# Designing a minibinder against chorismate mutase

An arginine on a loop of chorismate mutase was the landmark of this site, contacted by both a strand and a helix of the 69-residue starting minibinder. All structures and binding effects described here came from computation rather than experiment.

Target sequence: MPVRGIRGATTATENTEEAITEATEDLLRELTQLNDLDVPEICFAYFTTTHDLTAEYPAYAARRLGWLEVPLLCGHDMDVTLPNPRGVRMCIRVLLLYNTPRPQSAMRFAYMRGAAAIKSDLESLRATLLP

Starting binder: GYNVVFEMPFRNWTAEEVLAERDDFLSKYKDRLTDEQRAEVEAKFNATADAMAAGATYQYLSLDLPFEN

Predicted starting complex, target first:
Amino acid sequence: MPVRGIRGATTATENTEEAITEATEDLLRELTQLNDLDVPEICFAYFTTTHDLTAEYPAYAARRLGWLEVPLLCGHDMDVTLPNPRGVRMCIRVLLLYNTPRPQSAMRFAYMRGAAAIKSDLESLRATLLP
Amino acid sequence: GYNVVFEMPFRNWTAEEVLAERDDFLSKYKDRLTDEQRAEVEAKFNATADAMAAGATYQYLSLDLPFEN
Repeated sequence: MPVRGIRGATTATENTEEAITEATEDLLRELTQLNDLDVPEICFAYFTTTHDLTAEYPAYAARRLGWLEVPLLCGHDMDVTLPNPRGVRMCIRVLLLYNTPRPQSAMRFAYMRGAAAIKSDLESLRATLLP
Repeated sequence: GYNVVFEMPFRNWTAEEVLAERDDFLSKYKDRLTDEQRAEVEAKFNATADAMAAGATYQYLSLDLPFEN
């Protein structure tokens, strides 16, 4: 069964354990519903935060949702300092590796709250690269 | 509530497959969509399916949906 990539992003309202966990849980629930995810088929979940989010590991939200057998890893985004017109503050990103017979083009991504800005960059780049 | 932007590429999909995904999306989100949002979703999926029926091999669909709950 092939492995496919699924990504998403959201923002937390503040740097607290509760806000990070809530934002991450909402993101994971949205991706689960959108892609009909079967948790045992999730090979790996990798989370990053921007450096302004330090109060909790986003991966803890996955454990709270019952992703107990899924390998999880958290990191920070690469530190891109001035100027960074593509920066999104308070941002939580996830990359899932998922077992599915479906093609990569059937995987669906979601960008929530303040992370909607990330999608805007992708649309602009697609407009210049794909006729 | 919060807003969600959905990113949906379609590579080598048939029009029929795009419309099946439209129906699946509308079913999943029916309680969160307003009438105006539902019409927008339908229009965007229908335009994508029309492009596939006309011979397109790749389409990109973006849905920007502010959910109130």

That arginine was R108. Beside it, the binder's first strand paired with the backbone of target F109, Y111 and R113. Its first helix lay against target E30, Q33 and L34, and its second strand faced target K119, E123 and R126. Each design was made from the best so far, called the parent.

## 1. N3→D and F6→R

Together these substitutions were predicted to be strongly unfavorable for binding. N3 had hydrogen-bonded to the backbone of target R113, and F6 had rested on target L34. The variant could not be placed reliably, leaving the cause unresolved.

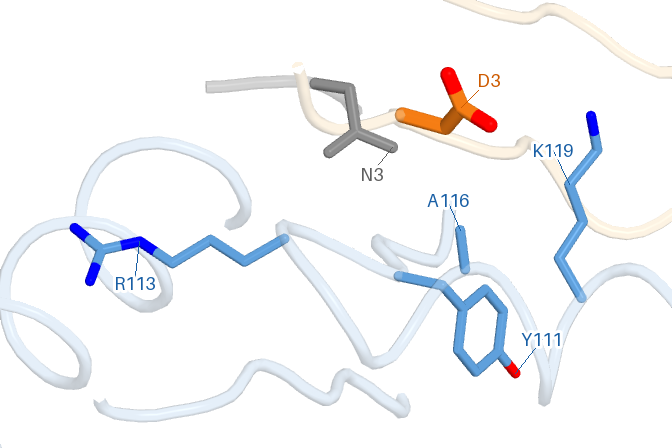
N3→D near target Y111, R113, A116 and K119, with the old side chain gray, the new one orange and target residues blue. These views use one predicted model apiece and draw its polar contacts as dashes; some don't hold up in repeat predictions, and the text doesn't count them.

## 2. Y60→D and P66→Y

Relative to the parent, this pair raised predicted affinity. Y60 had lain against target E123 and R126, whereas the aspartate formed salt bridges with target K119 and R126. Position 66 made no lasting contact either way, so charge pairing seemed the likelier cause, though it was not isolated. Both substitutions were carried forward.

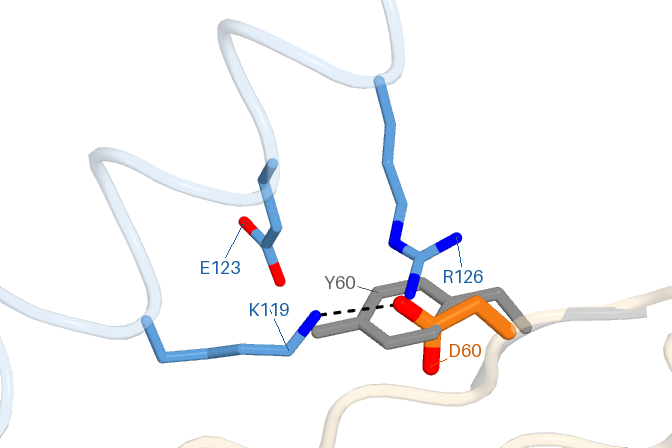
Y60→D beside target K119, E123 and R126.

## 3. V5→A and D60→Y

In this mutant, modelled binding diminished. Alanine kept valine's contacts with target Y111, A116 and K119, while tyrosine traded both salt bridges for packing and a hydrogen bond to target R126. Lost charge or a smaller side chain at position 5 could have been responsible.

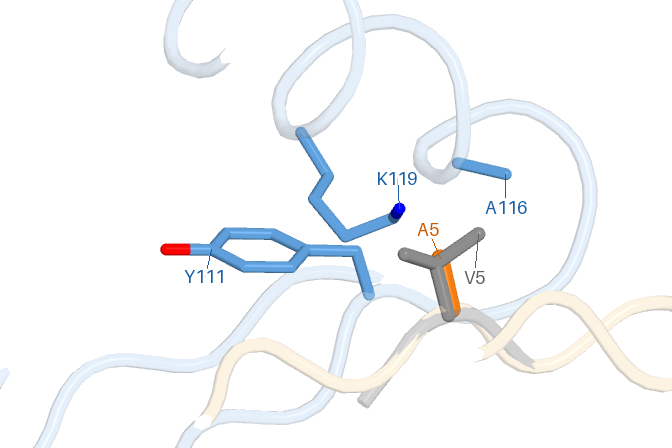
V5→A among target Y111, A116 and K119.

## 4. N12→D

N12→D was computed to be highly unfavorable for binding. Neither residue at this binder loop position engaged the target consistently, so the contacts offered no explanation.

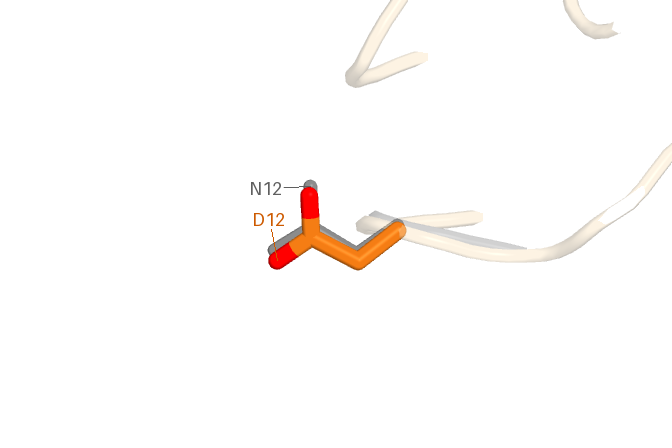
N12→D, with no target residue near enough to draw.

## 5. K28→I

Against the parent, K28→I lowered predicted affinity. The lysine had hydrogen-bonded to the backbone of target Q33 and L34 and paired with target D36. Isoleucine kept a main-chain bond to target Q33 and leaned on it, but presumably could not make up for the missing amine.

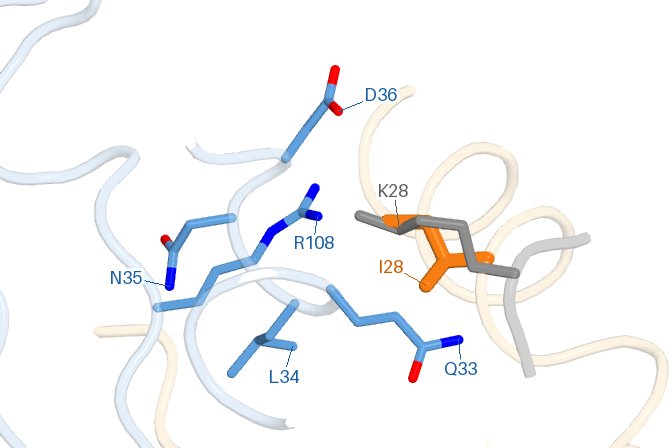
K28→I near target Q33, L34 and D36.

## 6. N3→F and R32→Y

This double mutant showed sharply diminished binding in the model. Position 3 lost its backbone pairing with target R113, and position 32 lost a salt bridge to target E30 and a hydrogen bond to target Q33. Neither ring found a stable partner, and either loss may have mattered.

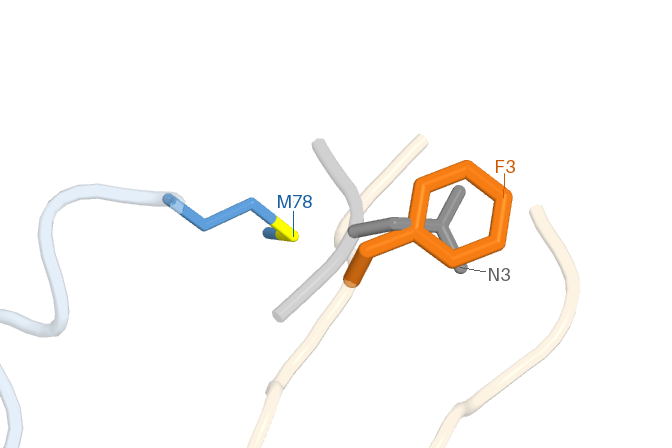
N3→F near target M78, with the old binder superimposed on the new pose.

## 7. F25→L

F25→L was predicted to be very unfavorable for binding. The ring had reached from the binder helix to target L34, while leucine only grazed target L34 and R108. Hydrophobic character alone was apparently insufficient without the ring's size and shape.

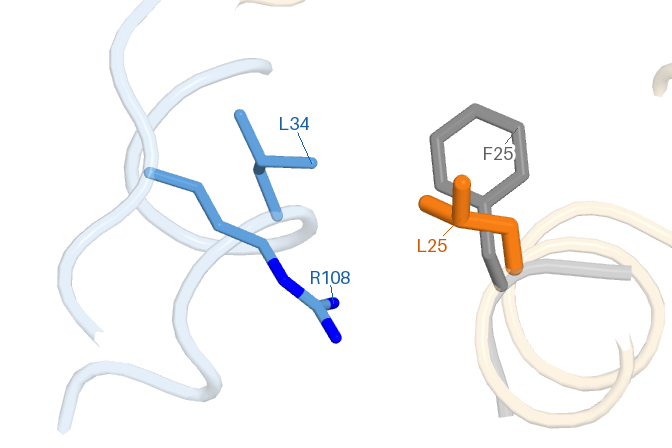
F25→L beside target L34 and R108.

## 8. K28→H

Compared with the parent, K28→H greatly lowered expected affinity. Histidine retained only the main-chain bond to target Q33. Since it lost the same polar contacts as isoleucine, the position seemed to need lysine's reach and charge to engage target D36 and the neighboring backbone.

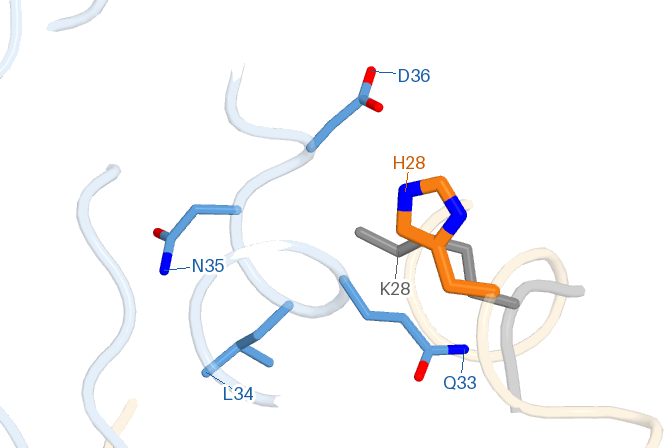
K28→H near target Q33, L34, N35 and D36.

## 9. Y2→Q and S62→Q

With both glutamines, computed binding fell steeply. Y2 had covered target M112 and R113, and S62 had hydrogen-bonded to target E123. No dependable binding geometry emerged to show which substitution mattered.

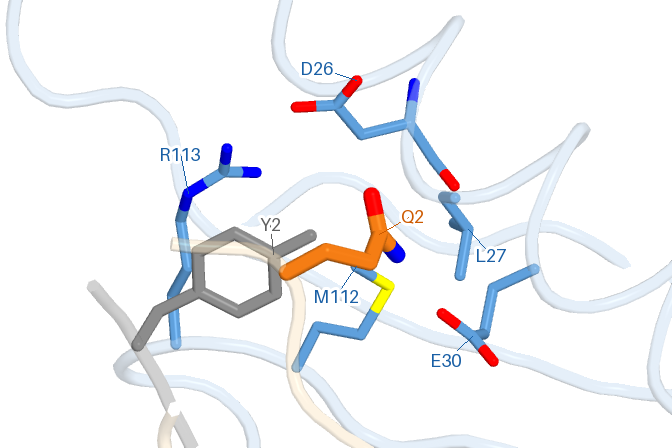
Y2→Q near target D26, M112 and R113, with the variant superimposed on the parent's pose.

## 10. V4→M

V4→M was unfavorable for predicted binding. Methionine kept valine's contact with target M112 and added target E30, but binder F6 lost that glutamate, and binder Y29 and R32 lost target Q33. The longer side chain may have crowded its neighbors.

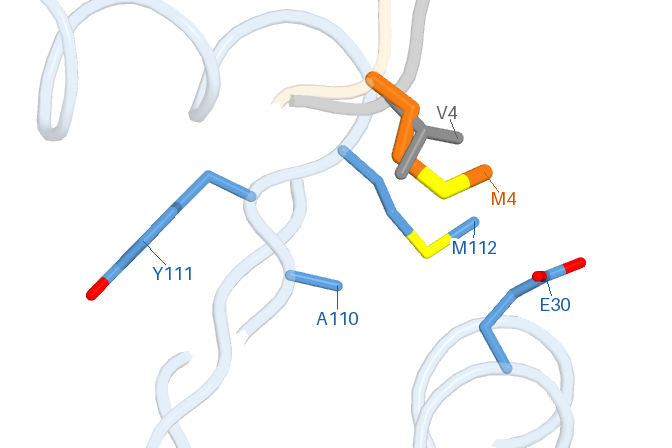
V4→M beside target E30 and M112.

## 11. V4→P

With the parent as baseline, V4→P lowered modelled affinity markedly. Proline merely brushed target Y111 and M112, and binder N3 lost its backbone bond to target R113. Proline's constrained backbone probably distorted the pairing strand, which suits a compact, β-branched valine.

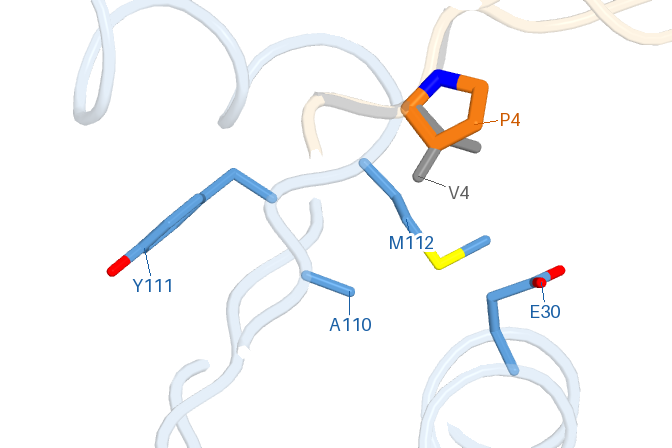
V4→P beside target A110, Y111 and M112.

## 12. M8→A and F10→N

This mutant's predicted binding was greatly diminished. Both original side chains had touched target R108; alanine still did, but asparagine did not, and the backbone bond from binder P9 to that arginine disappeared. Reduced hydrophobic bulk at either position may have loosened this end of the strand.

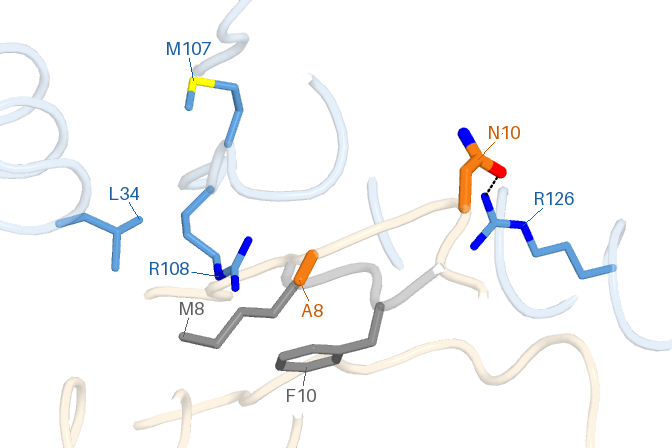
M8→A and F10→N near target L34, M107, R108 and R126.

## 13. Y29→R

Y29→R was computed to be strongly unfavorable for binding. A salt bridge replaced tyrosine's hydrogen bond to target E30, but its packing against target Q33 vanished, as did the bond from binder K28 to target L34. The charge pair apparently could not substitute for the ring.

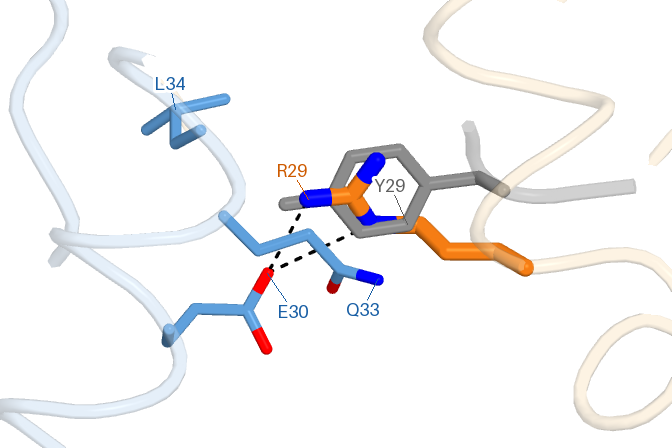
Y29→R facing target E30, Q33 and L34.

## 14. Y2→R and F6→H

These substitutions kept predicted affinity near the parent's level. Arginine stayed on target M112 and paired with target D26, though close to the positive target R113. Histidine preserved the contact with target L34 and hydrogen-bonded to target E30. Gains and costs may have cancelled, and the parent was retained.

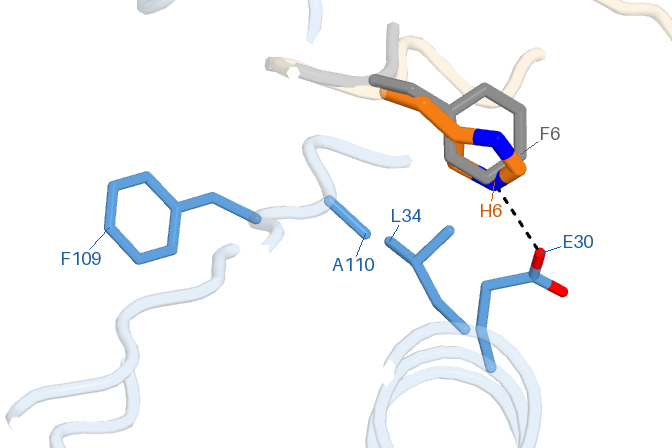
F6→H near target E30, L34, F109 and A110.

## 15. E7→L

In the E7→L mutant, modelled binding weakened. Leucine maintained strand pairing and contact with target F109 and Y111, but lacked glutamate's hydrogen bond to target Y111 and salt bridge to target R126. This suggested that the carboxylate contributed beyond packing.

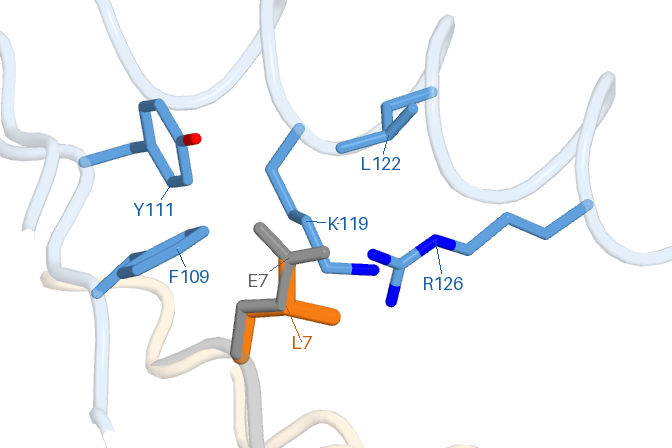
E7→L among target F109, Y111, K119 and R126.

## 16. R11→M

R11→M was predicted to be unfavorable for binding. Both side chains only skimmed target S105, so local contacts did not explain the result, although binder K28 lost a bond to the backbone of target Q33.

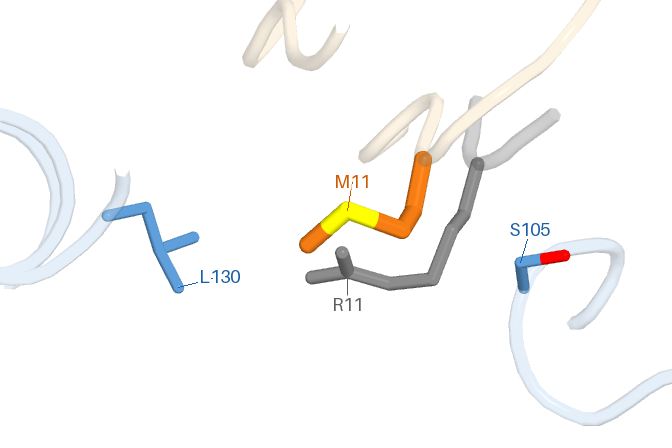
R11→M near target S105 and L130.

## 17. P9→F

Relative to the parent, P9→F raised computed affinity. Phenylalanine preserved the backbone hydrogen bond to target R108 and added packing against target S105 and F109. That extra surface probably outweighed the contacts lost, including binder F10 with target R108 and binder D60 with target K119. This design became the parent.

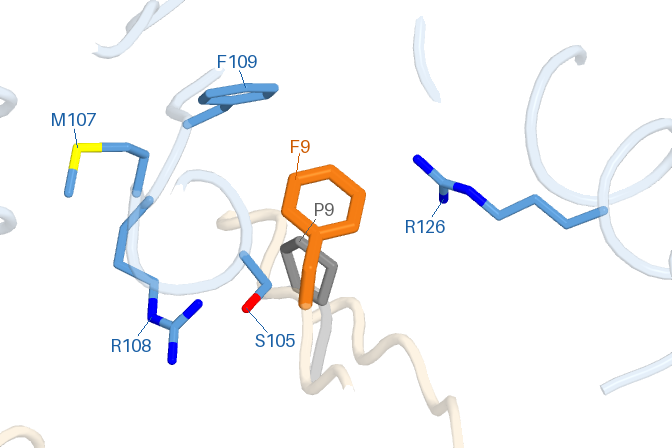
P9→F beside target S105, R108 and F109.

## 18. V5→Y and F9→L

This mutant showed much weaker predicted binding. Tyrosine kept valine's partners, target Y111, A116 and K119, whereas leucine lost the ring's contacts with target S105 and F109. That fitted a preference for an aromatic at position 9, though extra bulk at position 5 may also have hurt.

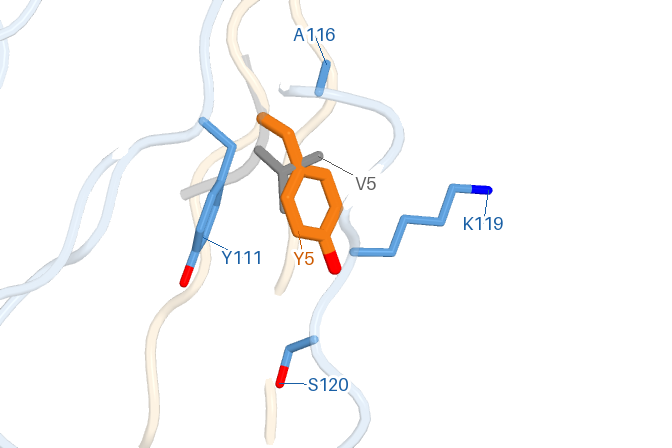
V5→Y among target Y111, A116, K119 and S120.

## 19. Y2→E and E7→F

This pair was unfavorable for modelled binding. Glutamate at position 2 bridged to target R113, but left target M112 and sat near the acidic target D26 and E30. Phenylalanine touched target F109 and L122 while forfeiting salt bridges to target R7 and R126 and the hydrogen bond to target Y111. Either change in charge could have been costly.

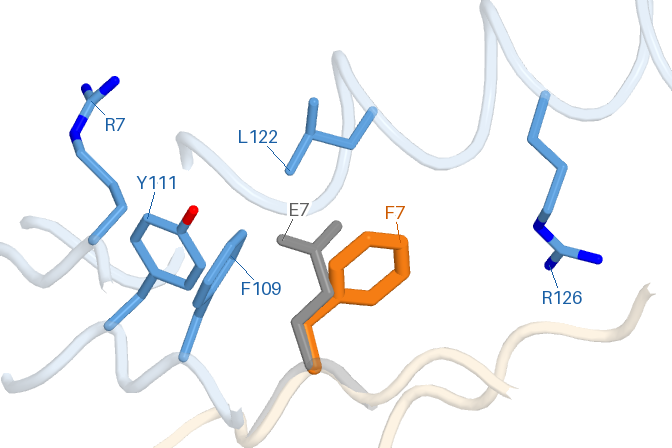
E7→F near target R7, F109, Y111, L122 and R126.

## What the target wants

The best design was design 17, carrying P9→F, Y60→D and P66→Y. It was predicted to bind far better than the starting binder, with a confidently modelled interface.

Final binder: GYNVVFEMFFRNWTAEEVLAERDDFLSKYKDRLTDEQRAEVEAKFNATADAMAAGATYQDLSLDLYFEN

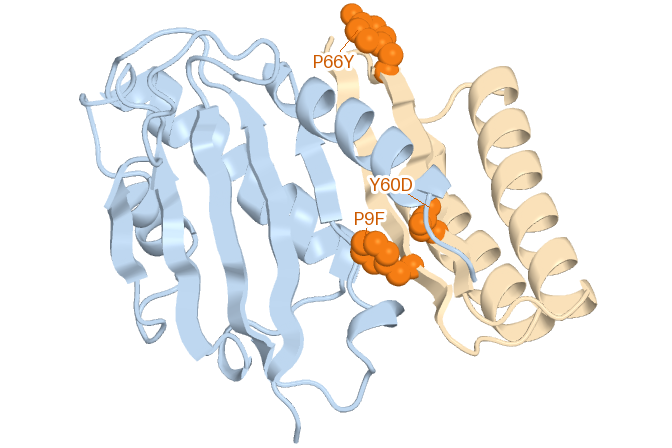
The final complex, with the target pale blue, the binder pale orange and side chains differing from the start as orange spheres.

The predictions favored a binder strand paired with target F109, Y111 and R113. Along that strand they preferred valine at position 4, glutamate at 7 for the nearby target arginines, and phenylalanine at 9 against target F109. On the binder helix they favored aromatics at 25 and 29, facing target L34 and E30, and lysine at 28, reaching target D36. Aspartate at 60, opposite target R126, had support only from paired substitutions, as did keeping binder N3, V5, M8, F10 and R32.

The predictions argued against proline or methionine at position 4, smaller packing at 25, arginine at 29, and removing the charge at 7 or 28. They also favored leaving binder R11 and N12 alone, for reasons the contacts did not reveal.